# Redesigning an antibody Fv against a FecR C-terminal domain

The target was the FecR C-terminal domain-containing protein from Pseudomonadota: MLAFDGETLNEAIAQVSQQTGWRFELADPALGDMRVGGYVHADPEAFIELMSLSLDLEARREGDRRVILSRRS

The starting Fv, with heavy chain (HC) and light chain (LC) each numbered sequentially: VH: EVQLLESGGGLVQPGGSLRLSCAASGFTLSDYSMMWVRQAPGKGLEWVSGIYSLSGSTVYADSVKGRFTISRDNSKNTLYLQMNSLRAEDTAVYYCAYYFFGSSSNDLIAIWGQGTMVTVSS VL: DIQMTQSPSTLSASVGDRVTITCRASQSIHLILAWYQQKPGKAPKLLIYKADTLQSGVPSRFSGSGSGTEFTLTISSLQPDDFATYYCQQILFVRTFGQGTKVEIK

In silico complex, binder last:
Amino acid sequence: MLAFDGETLNEAIAQVSQQTGWRFELADPALGDMRVGGYVHADPEAFIELMSLSLDLEARREGDRRVILSRRS
Amino acid sequence: EVQLLESGGGLVQPGGSLRLSCAASGFTLSDYSMMWVRQAPGKGLEWVSGIYSLSGSTVYADSVKGRFTISRDNSKNTLYLQMNSLRAEDTAVYYCAYYFFGSSSNDLIAIWGQGTMVTVSS
Amino acid sequence: DIQMTQSPSTLSASVGDRVTITCRASQSIHLILAWYQQKPGKAPKLLIYKADTLQSGVPSRFSGSGSGTEFTLTISSLQPDDFATYYCQQILFVRTFGQGTKVEIK
Repeated sequence: MLAFDGETLNEAIAQVSQQTGWRFELADPALGDMRVGGYVHADPEAFIELMSLSLDLEARREGDRRVILSRRS
Repeated sequence: EVQLLESGGGLVQPGGSLRLSCAASGFTLSDYSMMWVRQAPGKGLEWVSGIYSLSGSTVYADSVKGRFTISRDNSKNTLYLQMNSLRAEDTAVYYCAYYFFGSSSNDLIAIWGQGTMVTVSS
Repeated sequence: DIQMTQSPSTLSASVGDRVTITCRASQSIHLILAWYQQKPGKAPKLLIYKADTLQSGVPSRFSGSGSGTEFTLTISSLQPDDFATYYCQQILFVRTFGQGTKVEIK
């Protein structure tokens, strides 16, 4: 399980990538300063759900084990 | 129209097995994380198991771990719950479910089936 | 796992009453909480997600509030259609439910 309590999105991505082996990238680098909260399994989809629910981000899978996060249109 | 339809419930003896099915229509099941939720007669909702869409990883409640197996067959657009070593306390209506953001992006859509009854009784 | 505890377990109320139901999480879940309504013999119906966001088609007398570990569901003026059981749920992938609150006719 991963727990976030105010980490930046950049910090959260680093943790998730380390634990899952998936790579997360931000379409807009300014997103990296957003604050993350929540409690999820160490799984790429669990993190994507957290990003969608808490930060209103959307995810696009690019190639193998790579996800790009962007603002929801 | 998006729908989930559970089947495979019935009466079984303690120690027996059942396989529940959840047929999805109107969407591609493998694009979403799916879960099983049960409700014993007159009791509250209990999350049982889930499967992640991307990794395919499975998660189980402690009460069913080692006895139940969640799986999916993407060619049939169907979710399964294999229930082994059934006990009287497993008696419940079993729902399959998931949620997702709709195409208008601001609503969360929660999708539940109608449920299938499992009775474990001597 | 995160435990979700609801109070009260049963609530007796009359049409027109203001009803408040509380849900507590064993750890911070920030805003990742949903409220469901369930009537006998029916699957649960989503009312509120992200603690305070009303699902489309849900009457405005329903509202949610809270963050972190403590959340409330409020029905501002109870209607006959609102007698049901209400559940909170943390809505990440291990999606634990509260034990439920039954709202009954007084």

Every structure and binding effect described here was predicted, and none was measured.

## The heavy-chain loops around target E45

Round 1 combined HC S33F/S105N with LC I32R, and the variant was predicted to bind less tightly than its parent, the starting design. HC S33 had hydrogen-bonded to target E45, LC I32 had rested against target L50 and L53, and HC S105 had no stable contact. The variant could not be placed reliably, so its contacts were unknown. Losing a hydroxyl beside a glutamate and pushing a charge against leucines were both plausible costs.

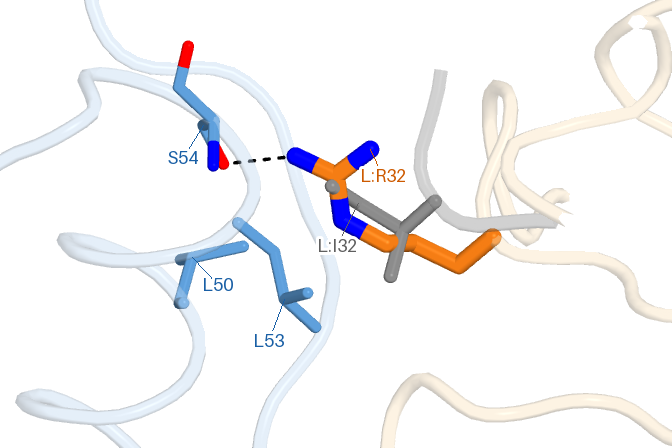
LC I32R near target L50, L53 and S54, with the old side chain gray, the new one orange and target residues blue. Here and below, any dashes link polar atoms that lie close in one sampled model; only those that persist from model to model count as bonds in the text.

In round 2, HC S33R/S57T with LC I32V made the modelled interaction weaker than the parent's. HC S57 had only grazed target D43. Arginine at HC 33 might seem a natural partner for target E45, but it needs far more room than serine, while valine at LC 32 offers the target's leucines less surface. With no dependable pose, both explanations remained guesses.

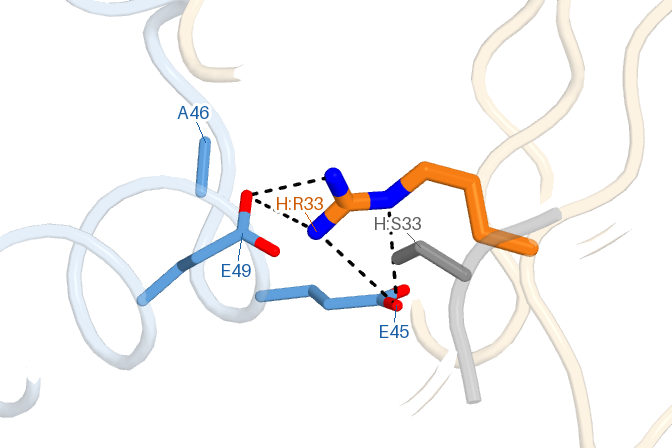
HC S33R with target E45, A46 and E49.

With HC S33N/S55K and LC K50M in round 3, the binder's hold was expected to loosen. These replacements changed two serines that had hydrogen-bonded to target E45 and D43, respectively, and a lysine that had lain against target L53. Placement was again uncertain, and no single replacement could be blamed.

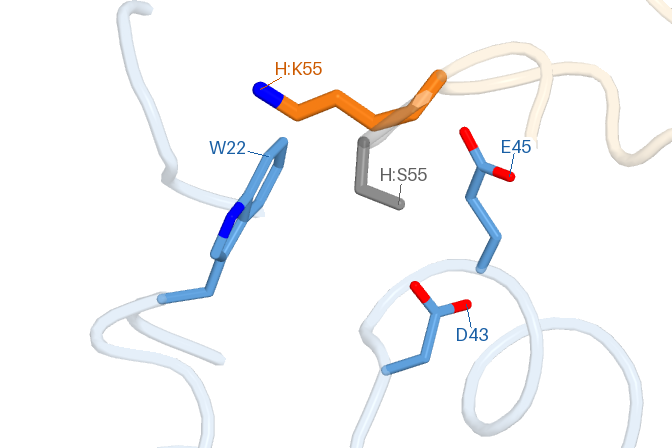
HC S55K with target W22, D43 and E45.

Round 4's variant, HC Y52N/L54F with LC F93W, was predicted to bind less tightly than the parent. HC Y52 had covered target H41, D43, E45 and A46, HC L54 had touched target W22 and E45, and LC F93 had brushed target E49. Trading the broad tyrosine ring for a small amide may have cost packing, but there was no trustworthy pose to check.

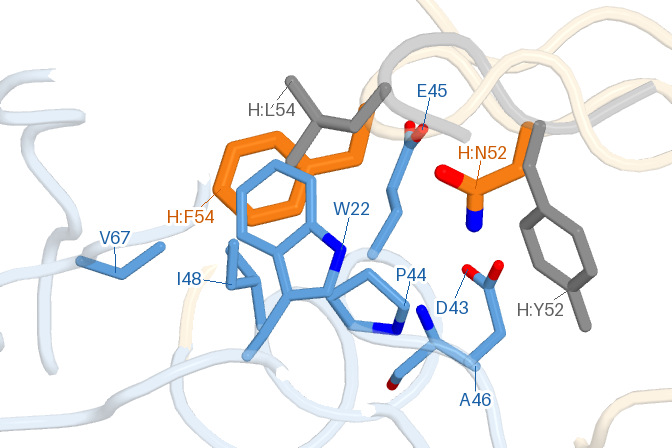
HC Y52N/L54F, laid onto the parent's pose, with target W22, D43, P44, E45, A46, I48 and V67.

In round 5, HC S53R/S55T with LC R95K strengthened the computed interaction, and this variant became the parent. HC R53 kept the backbone hydrogen bond to target E45 but lost the serine's side-chain bond. HC T55, with its extra methyl group, sat against target W22 and E45 instead of bonding to D43. LC K95 preserved the salt bridge to target E49.

Contacts also shifted elsewhere. HC Y99 gained a hydrogen bond to target E49, HC L54 a backbone bond to target R61, and LC K50 a salt bridge to target D56. Meanwhile, HC S33 let go of target E45, HC Y52 of D43 and HC V59 of H41. The benefit may have come from this reseating as a whole.

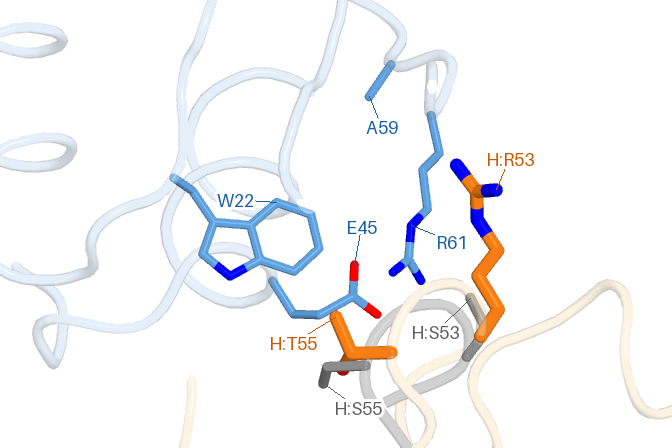
HC S53R/S55T, with the old binder laid onto the new pose, beside target W22, E45, A59 and R61.

## The target helix around L53

With HC F101K/L108V and LC Q27F in round 6, the predicted hold loosened. HC F101 had lain across target S52, L53 and R72. The lysine kept only R72 and formed a salt bridge to target D56, while LC K50 lost its own bridge to that residue. LC F27 still touched target Y39 but could not make glutamine's hydrogen bond, and HC 108 had no steady contact either way. The new charge pair apparently just displaced an existing one, at the price of aromatic packing.

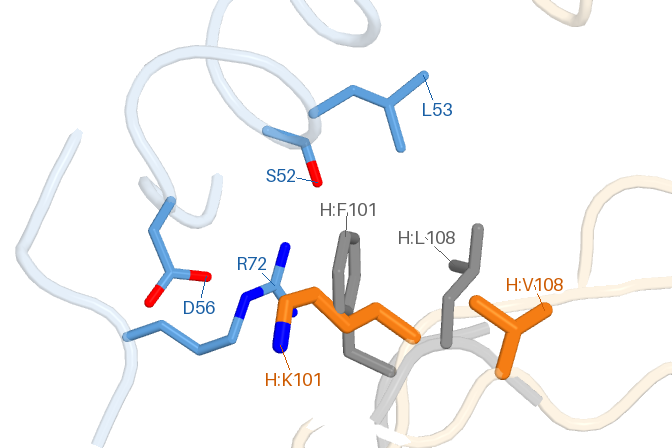
HC F101K/L108V with target S52, L53, D56 and R72.

Round 7 paired HC R53F with LC I91V, and the variant was expected to bind far less tightly than the parent. HC R53 had made a backbone hydrogen bond to target E45, and LC I91 had leaned on target L53. Removing a positive charge near an acidic patch or shortening a hydrophobic contact could each have hurt, but the complex was too uncertain to tell.

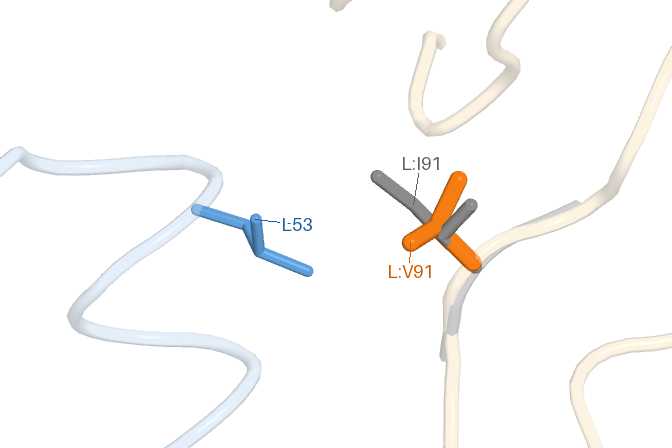
LC I91V with target L53.

## CDR-H2 and the surrounding loops

In round 8, HC S33N/L54W made the modelled interaction much stronger, and both replacements were carried forward. HC L54 had touched target E45 and made backbone hydrogen bonds to E45 and R61. Tryptophan gave up the bond to R61 but spread across target E45, I48, A59 and R61, and its large ring suited that mix of hydrophobic side chains and the carbon stems of charged ones. LC K50 also picked up target S54.

HC N33 only skimmed target E45 and E49, where the parent's serine had no stable contact. The tryptophan therefore looked like the main contributor, although it was not tested alone. HC S33N had also appeared in round 3, so its effect probably depended on the residues around it.

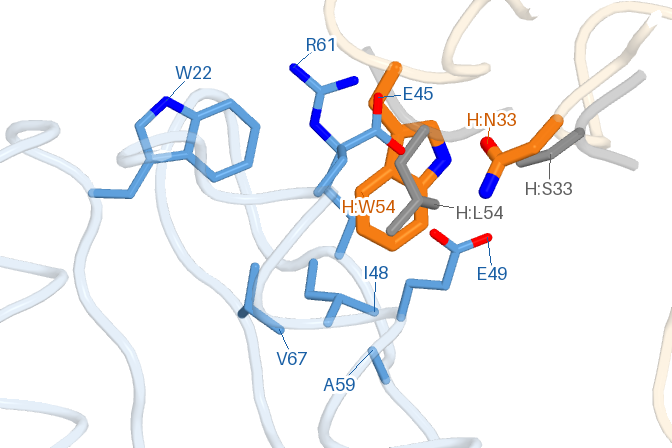
HC S33N/L54W with target W22, E45, I48, E49, A59, R61 and V67.

With HC F101M/S103K and LC L92F in round 9, the hold was predicted to slacken. HC K103 reached a salt bridge with target E58, where serine had barely met S73. LC F92 added target G38 to leucine's contacts with Y39 and L50, and the CDR-H3 backbone gained hydrogen bonds to target R72. But HC M101 lost target S52 and L53, just as lysine had, suggesting that the ring's contact with the helix mattered more than these additions.

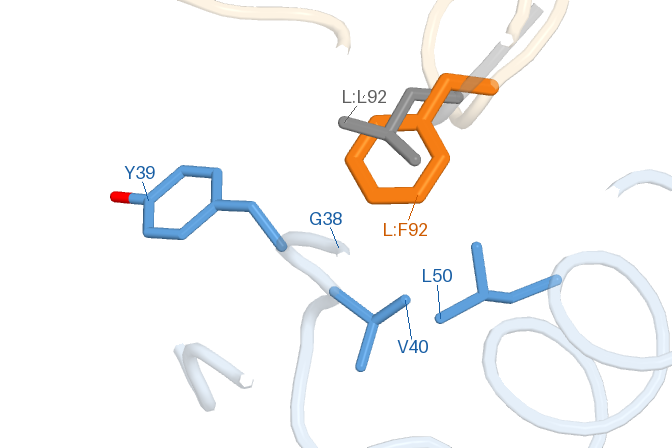
LC L92F with target G38, Y39, V40 and L50.

Round 10's HC Y52M/T55L/Y99W variant was expected to bind less tightly than the parent. HC M52 kept target E45 but lost A46. HC L55 still touched target W22 and E45, without threonine's side-chain hydrogen bond to E45. HC W99 lost tyrosine's bond to target E49 and nearly all contact with L53. HC N33 gained a bond to target E49, but this apparently could not make up for stripping hydroxyls from around the glutamates.

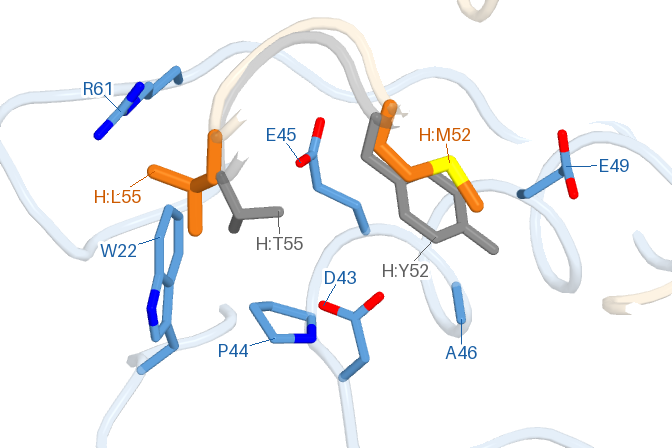
HC Y52M/T55L with target W22, D43, P44, E45, A46, E49 and R61.

## The light chain and the target strand from G37 to V40

In round 11, LC I32L/L92Q/F93L strengthened the computed interaction, giving a new parent. LC L32 touched the same target residues as isoleucine had: L50, L53 and S54. LC Q92 left target L50 but stayed against Y39 and hydrogen-bonded to its backbone, a good use of an amide beside a strand. LC L93 reached target M1, Y39, V40 and H41, where phenylalanine had met only H41. A closer fit along the strand was the likely explanation, though no replacement was isolated.

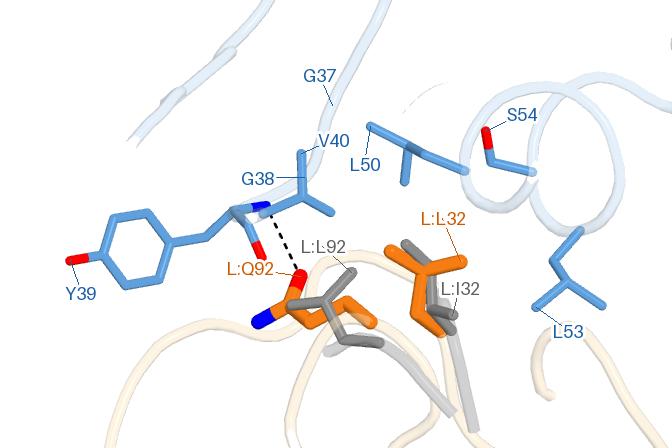
LC I32L/L92Q with target G37, G38, Y39, V40, L50, L53 and S54.

With HC D107L and LC H30Y/V94N in round 12, the predicted hold loosened sharply. LC H30 had hydrogen-bonded to target D5 and the backbones of F4 and G38. Tyrosine kept only the F4 bond, while still lying on G37 and G38. LC N94 just grazed target H41, and HC 107 had no steady contact before or after. Farther off, HC Y52 lost a hydrogen bond to target E49, HC T55 its backbone bond to E45, and HC Y99 its contact with L53.

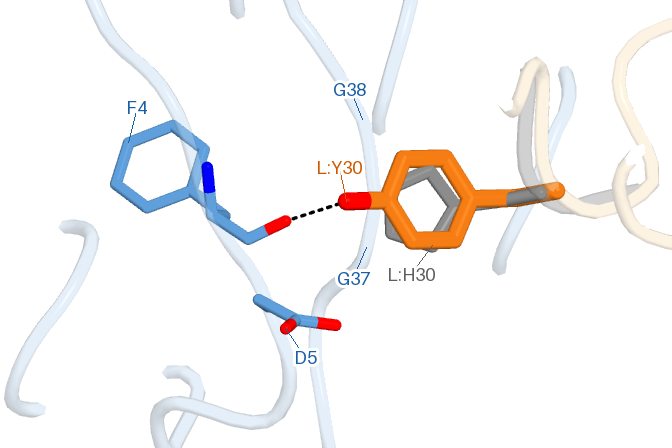
LC H30Y with target F4, D5, G37 and G38.

Round 13's LC H30Y/T53K/V94N variant was expected to bind about as well as the parent, which was retained. Here LC Y30 bonded to both target F4 and D5, LC N94 bonded to target H41, and LC 53 stayed clear of the target. These contacts came alongside losses, including the bonds from HC Y52 to target E49 and from LC Y49 to target D56. Because LC H30Y/V94N was tolerated here, suspicion for round 12 fell on HC D107L, perhaps through the shape of CDR-H3. Compensation by LC T53K could not be excluded.

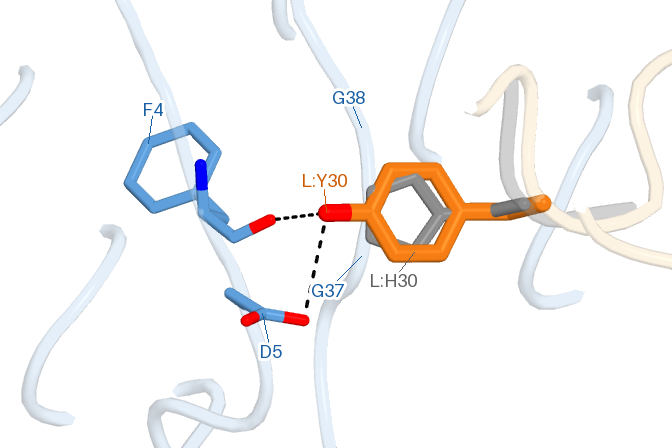
LC H30Y beside target F4, D5, G37 and G38.

In round 14, HC W54Q with LC H30Y weakened the modelled interaction. HC Q54 touched only target E45, abandoning I48, A59 and R61, and HC positions 53 to 55 all lost their backbone bonds to E45. HC R53 also ended up near the like-charged target R61. LC Y30 again kept only its hydrogen bond to target F4. Given round 13, the missing tryptophan was the likelier cause, and its ring may have steadied the whole loop.

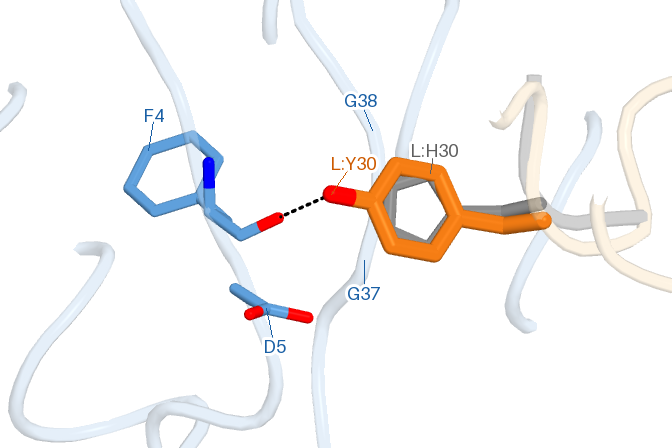
LC H30Y shown against target F4, D5, G37 and G38.

With HC Y99I and LC L32F/L93F in round 15, the hold was predicted to become much looser. HC I99 lost both the hydrogen bond to target E49 and the contact with L53. LC F32 reached the same residues as leucine, but LC F93 kept only target M1, losing Y39, V40 and H41. HC Y52, HC L108 and LC Y49 also lost contacts, so the damage appeared to span both helix and strand.

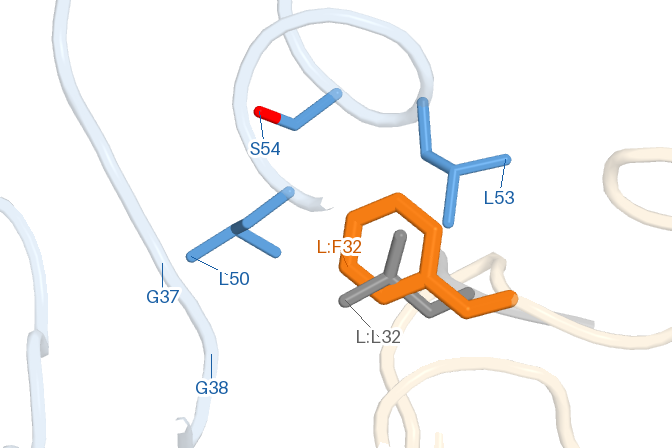
LC L32F with target G37, G38, L50, L53 and S54.

## The whole interface

The best design came from round 11 and carried HC S33N/S53R/L54W/S55T and LC I32L/L92Q/F93L/R95K. It had a confidently modelled interface and was predicted to bind far more tightly than the start.

Its sequence was: VH: EVQLLESGGGLVQPGGSLRLSCAASGFTLSDYNMMWVRQAPGKGLEWVSGIYRWTGSTVYADSVKGRFTISRDNSKNTLYLQMNSLRAEDTAVYYCAYYFFGSSSNDLIAIWGQGTMVTVSS VL: DIQMTQSPSTLSASVGDRVTITCRASQSIHLLLAWYQQKPGKAPKLLIYKADTLQSGVPSRFSGSGSGTEFTLTISSLQPDDFATYYCQQIQLVKTFGQGTKVEIK

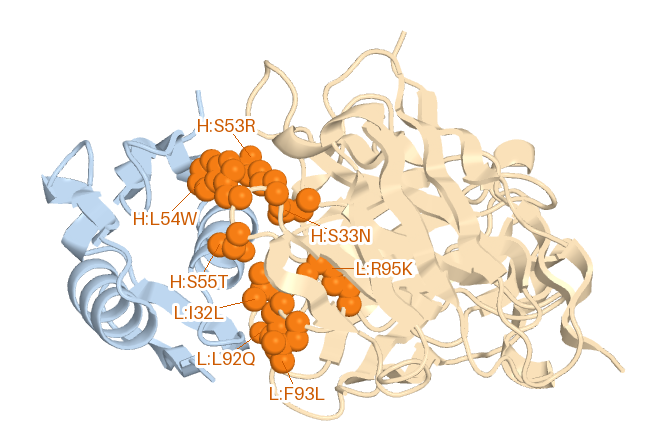
The final complex, with the target pale blue, the binder pale orange and side chains that differ from the start as orange spheres.

## What this target wants

Around target E45, the predictions favored a CDR-H2 that combined backbone hydrogen bonds with arginine at HC 53, threonine at HC 55 and a broad tryptophan at HC 54 covering target I48, A59 and R61. Target E49 was best served by tyrosines at HC 52 and 99 and lysine at LC 95, and target D56 by LC Y49 and K50.

Target L53 called for hydrophobic cover from HC Y99, F101 and L108 and from LC L32 and I91. Along the target strand, the models favored a hydrogen-bonding ring at LC 30, an amide at LC 92 and leucine at LC 93.

Since replacements always came in groups, the warnings are inferences. The predictions argued against removing the rings at HC 52, 54 and 101, losing the hydroxyls at HC 55 and 99, or trading helix packing for a new salt bridge. They also suggested caution with HC D107, even though it made no steady contact with the target.